# Shaping a minibinder against a Thioglobus membrane protein

A phenylalanine flanked by glycines sits in a loop of our target, an integral membrane protein from uncultured Candidatus Thioglobus sp. What should a binder offer to it and to the surface around it?

Target sequence: MGFAFLQERRAINAGTELAVSRGHQVDKIEVKPGFGNLLLWKSIYEFDGKFYVDGIRAGMSVNIYPGTSIAKLNPADDFPWLDANTQQAKDIVRFTKFAKGFVALHPDNPNIVIDMRYSLVPNQIQPMWMIEVDQTKNKTEHIKYSHKRKNTESNYALFWRMLKGDR

Starting design, a helical minibinder of 87 residues: PSEEEKKLYLKFLKKLGLSDIEVTLGLRMTIKDLKEMGFSDEEIIAEYRGLFKVIIKESGNDDEEENKAFFKVAMKEVKKILKELNQ

Modelled complex:
Amino acid sequence: MGFAFLQERRAINAGTELAVSRGHQVDKIEVKPGFGNLLLWKSIYEFDGKFYVDGIRAGMSVNIYPGTSIAKLNPADDFPWLDANTQQAKDIVRFTKFAKGFVALHPDNPNIVIDMRYSLVPNQIQPMWMIEVDQTKNKTEHIKYSHKRKNTESNYALFWRMLKGDR
Amino acid sequence: PSEEEKKLYLKFLKKLGLSDIEVTLGLRMTIKDLKEMGFSDEEIIAEYRGLFKVIIKESGNDDEEENKAFFKVAMKEVKKILKELNQ
Repeated sequence: MGFAFLQERRAINAGTELAVSRGHQVDKIEVKPGFGNLLLWKSIYEFDGKFYVDGIRAGMSVNIYPGTSIAKLNPADDFPWLDANTQQAKDIVRFTKFAKGFVALHPDNPNIVIDMRYSLVPNQIQPMWMIEVDQTKNKTEHIKYSHKRKNTESNYALFWRMLKGDR
Repeated sequence: PSEEEKKLYLKFLKKLGLSDIEVTLGLRMTIKDLKEMGFSDEEIIAEYRGLFKVIIKESGNDDEEENKAFFKVAMKEVKKILKELNQ
């Protein structure tokens, strides 16, 4: 309760300070706790049309695990074939609203939109929850929701090392 | 879990620099999010089963009774949270 709020505030402050150190003005920032703990956090913020993800360990001292960036979803550019009046376009809007705007194209599949807020390894883009857009569908057909469990032994080991505070 | 199992669980967590409150609250927050994303109870259980096994392996902890207690208590906590969320 109070401890969870404290750890969240510590993670937000660290993520904000990291963005400032990069010369970025933060439009939006969100933090998510690691799986099963309040120590290791995923930070995601928006700056200049991109999302930046980083890992933050809010232990006795704060450790930063710098991550990567990806372009924010722009449906007009990313799905130029998709008419706004289609069910799939409406589904993308709904998914975006649920994800608080933190959506991007999957780095390996331009037909998949991912929720950027969740990954096992916090400083990486590891899609867990996503929707698939299909150009062959008619105007009344929905996108396909999926959630992928593609965490490898090496990803679990990375998560563990960050949780411990190792580099 | 028995009182002995709880003691071993806490001892394992202490070696990792974790408290039971950190784990329980972290589990609640992440499991709730996974449920909202449409993960089934079985998918969530499988995810944490894998995670806890890797945590034991990477911990390097040689105390097999502590490792067993950690796994048992942590998995029971996942299932307890799922049961509470389904109410």

Every structure and every verdict on binding here comes from computation, not from measurement. Each mutant is made from the best design so far, called the baseline, and compared with it. The starting design has no reliably predicted position on the target.

## 1. M37F, F39L, E43R and A46R

Problem: What happens with M37F in binder helix 2, F39L in the following loop, and E43R and A46R in helix 3?

Solution: The mutant comes out behind in the prediction and is dropped. It moves an aromatic ring and adds positive charge, but neither design docks convincingly, so contacts cannot explain the result.

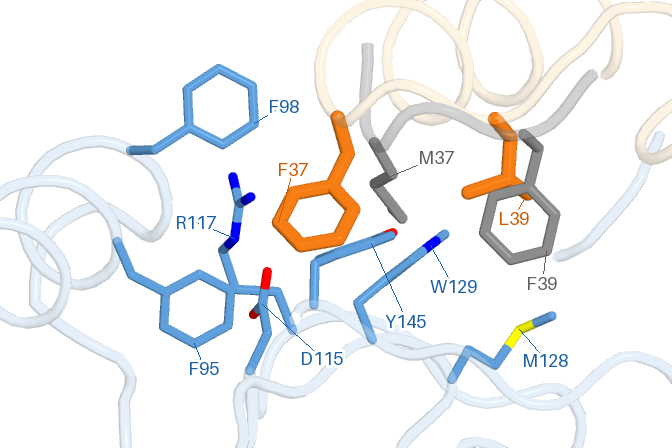
M37F and F39L near target F98, M128 and W129, with old side chains gray, new ones orange and target residues blue. In every panel, a dashed line is a polar contact in that particular model; some don't hold up in repeat predictions, and the text doesn't count them.

## 2. T30V and F39V

Problem: What do valines do in helix 2, as T30V, and in the next loop, as F39V?

Solution: The pair is inferior by the score, and the starting design stays. The binder gives up a hydroxyl and an aromatic ring, but its placement remains too uncertain to blame either loss.

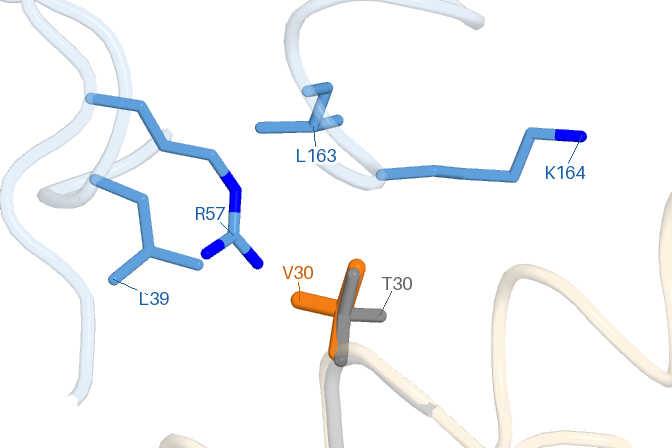
T30V near target L39, R57 and L163, with the old binder laid onto the new pose.

## 3. L16I

Problem: L16I moves a side-chain branch closer to the backbone of helix 1. How does it fare?

Solution: It comes out far ahead in the prediction and becomes the baseline. The binder now has a well-defined placement, with its I16 against target W160. An aliphatic side chain suits the broad indole ring, though that contact alone hardly explains so large a change.

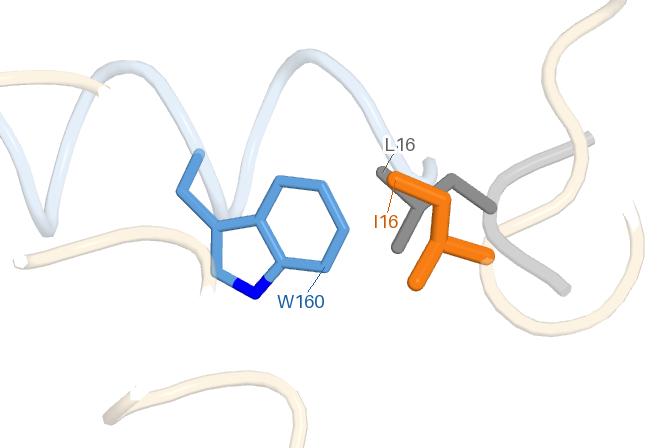
L16I beside target W160.

## 4. E47L

Problem: What if E47L replaces an acid in helix 3 with a hydrocarbon?

Solution: The mutation is computed to be strongly unfavorable and is discarded. Binder E47 hydrogen-bonds to target N151, including its backbone, and to Y156, which also bonds to the backbone of E47. With leucine, the model no longer places the binder reliably. The carboxylate probably anchors helix 3 through bonds that leucine cannot make.

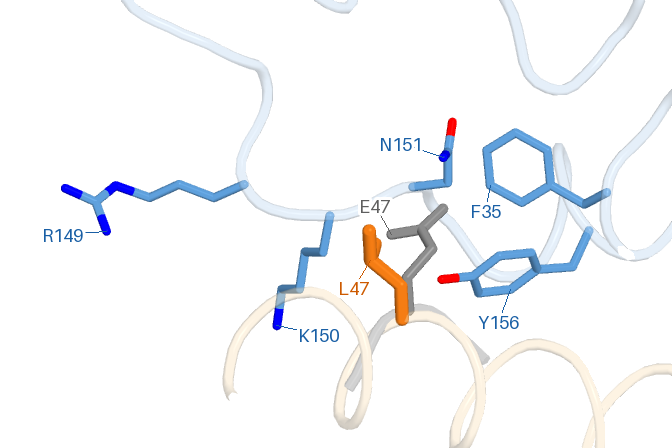
E47L near target N151 and Y156, with the mutant laid onto the earlier design's pose.

## 5. E22M and G38S

Problem: How does E22M in helix 2 combine with G38S in the following loop?

Solution: This mutant is superior by the score, and both mutations carry forward. Binder M22 lies against target F3 as the glutamate does, but offers the ring a less polar partner. Binder G38 only grazes target H147, whereas S38 rests on W129. Either change could contribute, and this comparison cannot separate them.

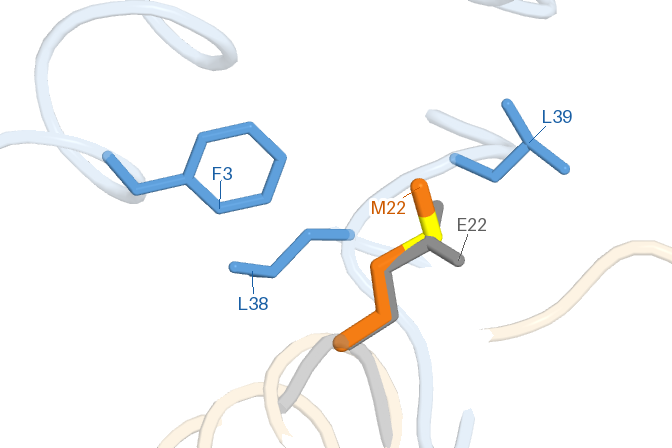
E22M near target F3, L38 and L39.

## 6. M22L and M29I

Problem: Suppose M22L and M29I put branched side chains into helix 2. Which way does the prediction move?

Solution: The mutant comes out behind, so both methionines stay. Binder residue 22 shifts from target F3 to L38, residue 29 remains on target P33, and binder Y48 gains contact with target G36. Flexible methionine may reach F3 more easily, but M29I could share the blame.

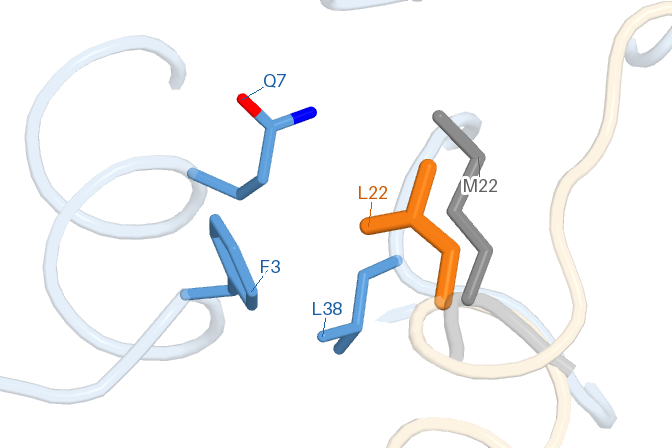
M22L near target F3, Q7 and L38.

## 7. T30N

Problem: T30N exchanges a hydroxyl for an amide in helix 2. What follows?

Solution: The result is far inferior by the score, and the baseline stands. Binder T30 touches target P33 and F35 and hydrogen-bonds to the G36 backbone, while N30 keeps only F35. New contacts form elsewhere, but binder L18, L34 and S38 lose their packing against target L39, F35 and W129, respectively. In this setting, asparagine seems to unsettle the wider fit.

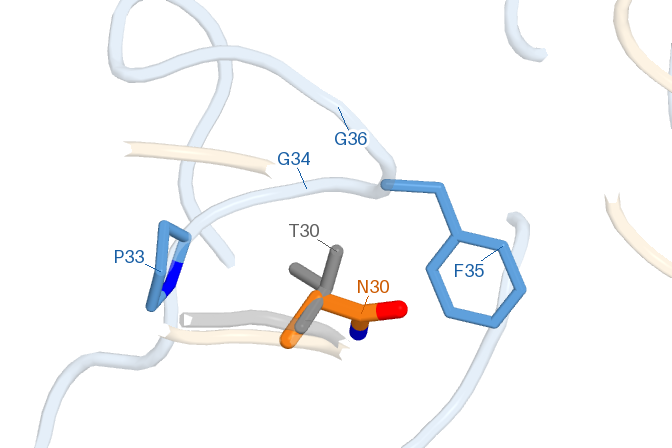
T30N beside target P33, G34, F35 and G36.

## 8. D33E and E36R

Problem: In helix 2, D33E lengthens an acid and E36R reverses a charge. What is their joint effect?

Solution: They come out far behind in the prediction, and neither is kept. Binder E33 retains the aspartate's contact with target Y118 and adds a hydrogen bond to it. Binder residue 36 goes from brushing target W129 to brushing Y118. These contacts do not explain the setback, so an added hydrogen bond is no guarantee of progress.

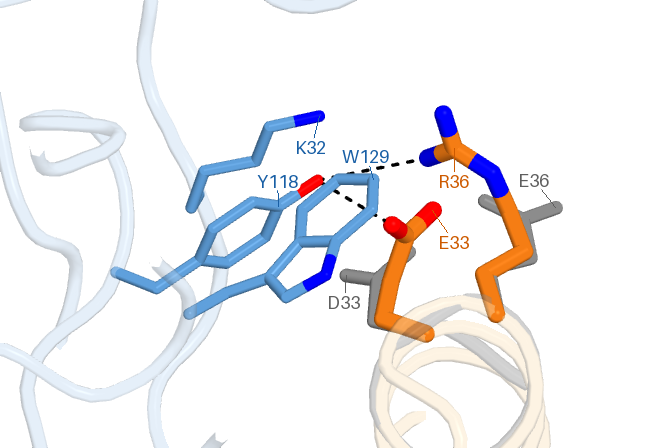
D33E and E36R near target K32, Y118 and W129.

## 9. M37I and A46E

Problem: What comes of pairing M37I in helix 2 with A46E in helix 3?

Solution: The pair is computed to be favorable and joins the baseline. Binder I37 keeps the methionine's partners, target Y118 and W129, and also reaches F98. Binder F39 and Y48 gain contacts with target M128 and G36, respectively. Binder residue 46 only skims target Y156 in either form, so a better fit among the aromatic rings is the likelier explanation, though M37I is not tested alone.

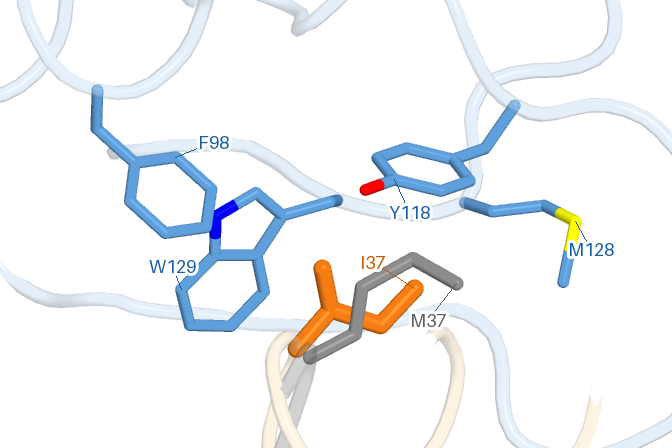
M37I among target F98, Y118, M128 and W129.

## 10. P1M

Problem: How does the design respond to P1M at its amino terminus?

Solution: It comes out about level in the prediction, and proline stays. Neither residue holds a lasting contact with the target. Some contacts vanish elsewhere, including that of binder L18 with target L39, at no evident cost.

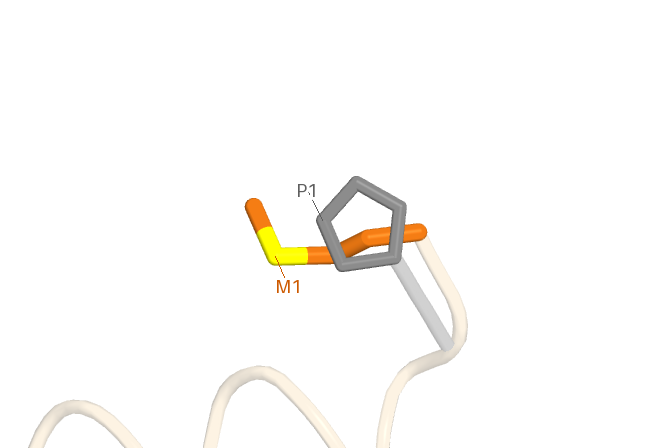
P1M, with no target residue close enough to draw.

## 11. S38G

Problem: S38G returns glycine to the loop after helix 2. What does that do?

Solution: By the score the mutant is far inferior, so serine remains. Binder S38 rests against target W129, while glycine makes only glancing contact with Y145 and H147. This time position 38 is tested alone. Serine may help through its packing, by restraining the loop, or both.

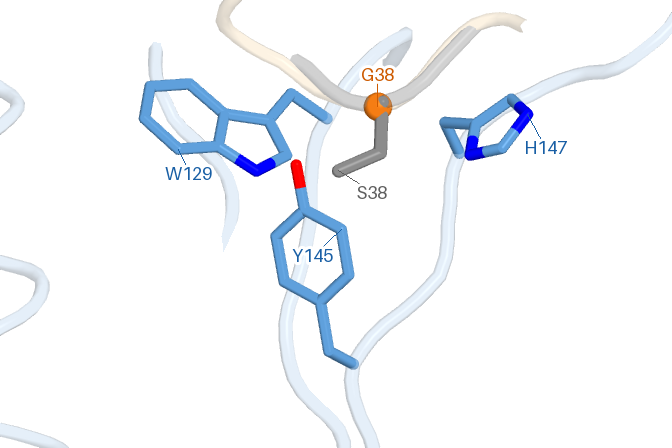
S38G near target W129, Y145 and H147.

## 12. L18M and E43Q

Problem: Take L18M in the loop after helix 1 together with E43Q in helix 3. Where does this mutant land?

Solution: It comes out far behind in the prediction and is set aside. Binder residue 18 moves from target L39 to N37. Binder E43 packs against and hydrogen-bonds to target H147 and forms a salt bridge with R149, whereas neutral Q43 scarcely reaches H147. Binder E47 also loses its hold on target K150. The missing charge is a plausible cause, but L18M may contribute.

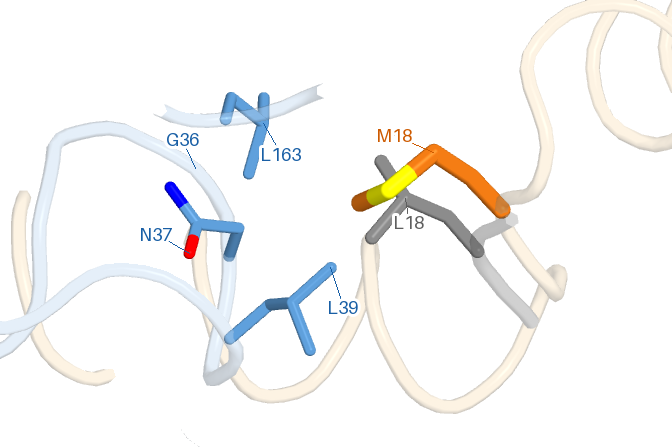
L18M near target N37, L39 and L163.

## 13. I55V and E58H

Problem: I55V trims a side chain in helix 3, and E58H adds an imidazole a turn later. What is the verdict?

Solution: The combination is computed to be unfavorable and is not kept. Binder V55 still meets target W160. Binder H58 retains contact with target A157 and W160, hydrogen-bonds to E153, and bonds to W160 through its own backbone. However, binder L34 leaves target F35, and binder F39 leaves target M128 and K148. Those distant losses may outweigh the local gains.

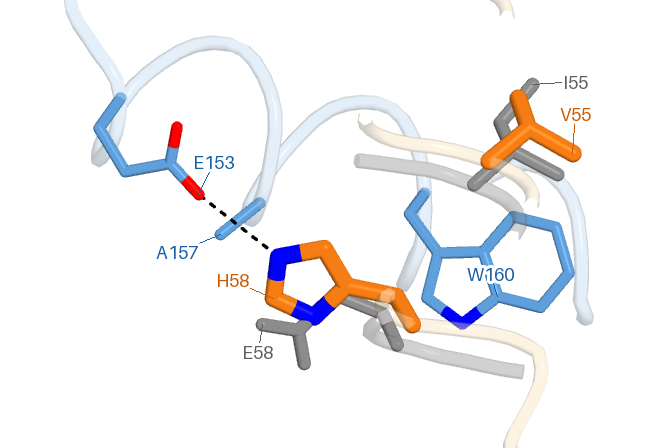
E58H and I55V near target E153, A157 and W160.

## 14. T30N, Y48F, R49E and V78I

Problem: What happens when T30N in helix 2 arrives with Y48F and R49E in helix 3 and V78I in helix 4?

Solution: The mutant comes out ahead in the prediction, and all four mutations enter the baseline. Binder N30 stays against target F35 and hydrogen-bonds to the backbone of P33, G34 and G36, where threonine bonds only to G36. Binder F48 keeps target F35 but gives up the tyrosine's packing and hydrogen bond at G36. Binder residues 49 and 78 have no persistent target contact before or after.

Recall that T30N alone is computed to be strongly unfavorable in mutant 7. Removing the tyrosine hydroxyl may free the target loop to engage the amide. That remains an inference, since the other mutations and the baseline also differ.

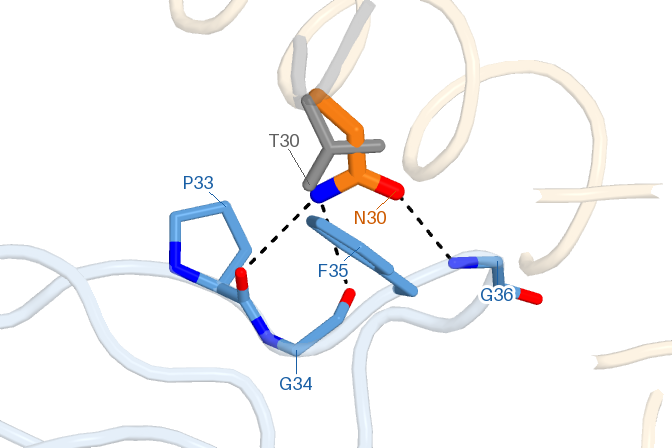
T30N beside target P33, G34, F35 and G36.

## 15. L34I and E43Y

Problem: How do L34I in helix 2 and E43Y in helix 3 compare with the baseline?

Solution: They are far inferior by the score and are dropped. Binder I34 still touches target F35, and binder Y43 lies against target H147 without the glutamate's hydrogen bond. Despite gains elsewhere, binder I37, S38 and F39 lose target Y118, W129 and M128, respectively. Either mutation could be displacing this stretch of the binder.

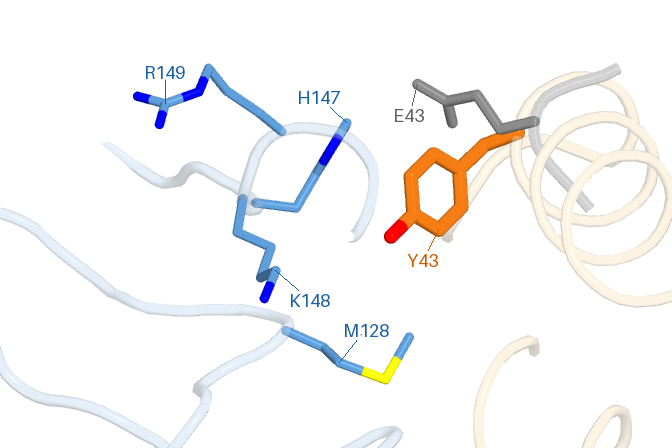
E43Y near target M128, H147, K148 and R149.

## 16. D33I and L51F

Problem: D33I removes a charge from helix 2, and L51F puts a ring into helix 3. What does the model make of them?

Solution: The pair is computed to be strongly unfavorable, and the baseline holds. Binder D33 forms a salt bridge with target K32 and touches Y118, while binder L51 nestles among target F35, Y156 and F159. The mutant has no dependable docking position. Isoleucine cannot make the salt bridge and phenylalanine may crowd its neighbors, but we cannot separate these effects.

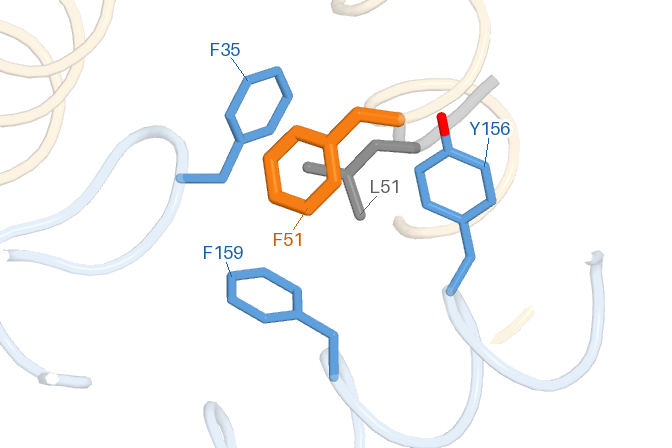
L51F near target F35, Y156 and F159.

## What this target wants

The best design is mutant 14, which comes out far ahead of the start in the prediction and has a confidently modelled interface. It carries L16I, E22M, T30N, M37I, G38S, A46E, Y48F, R49E and V78I.

Final sequence: PSEEEKKLYLKFLKKIGLSDIMVTLGLRMNIKDLKEISFSDEEIIEEFEGLFKVIIKESGNDDEEENKAFFKVAMKEIKKILKELNQ

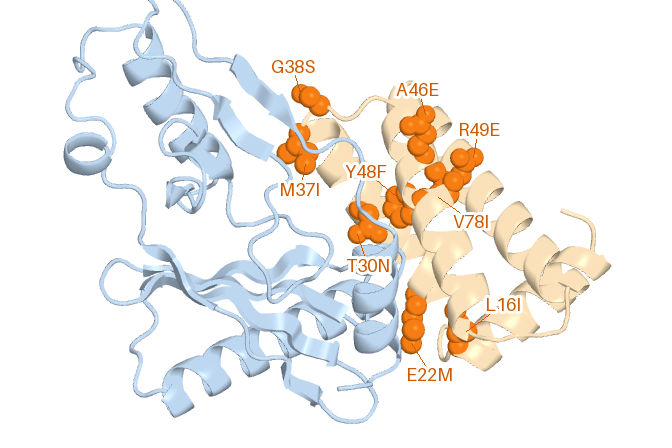
The final complex, with the target pale blue, the binder pale orange and side chains that differ from the start as orange spheres.

The predictions favor a binder that surrounds target F35 with hydrophobic side chains, here L34, F48 and L51, while a small polar residue at binder position 30 hydrogen-bonds to that loop's backbone. Threonine serves alongside Y48, and asparagine is favored only in the combination that includes F48.

They also favor aliphatic partners for the target's other rings: binder I16 and I55 at W160, I37 among F98, Y118 and W129, and M22 at F3. Serine at binder position 38 adds packing against target W129. The polar patches are met by acids, most clearly binder E47 at target N151 and Y156, and less certainly E43 at H147 and D33 at K32.

The clearest things to avoid in the binder, by these predictions, are leucine at 16 or 47, glycine at 38, and T30N made alone. Removing the acid at 33 or 43, or enlarging residue 51, also looks risky, although that evidence comes only from combined mutations.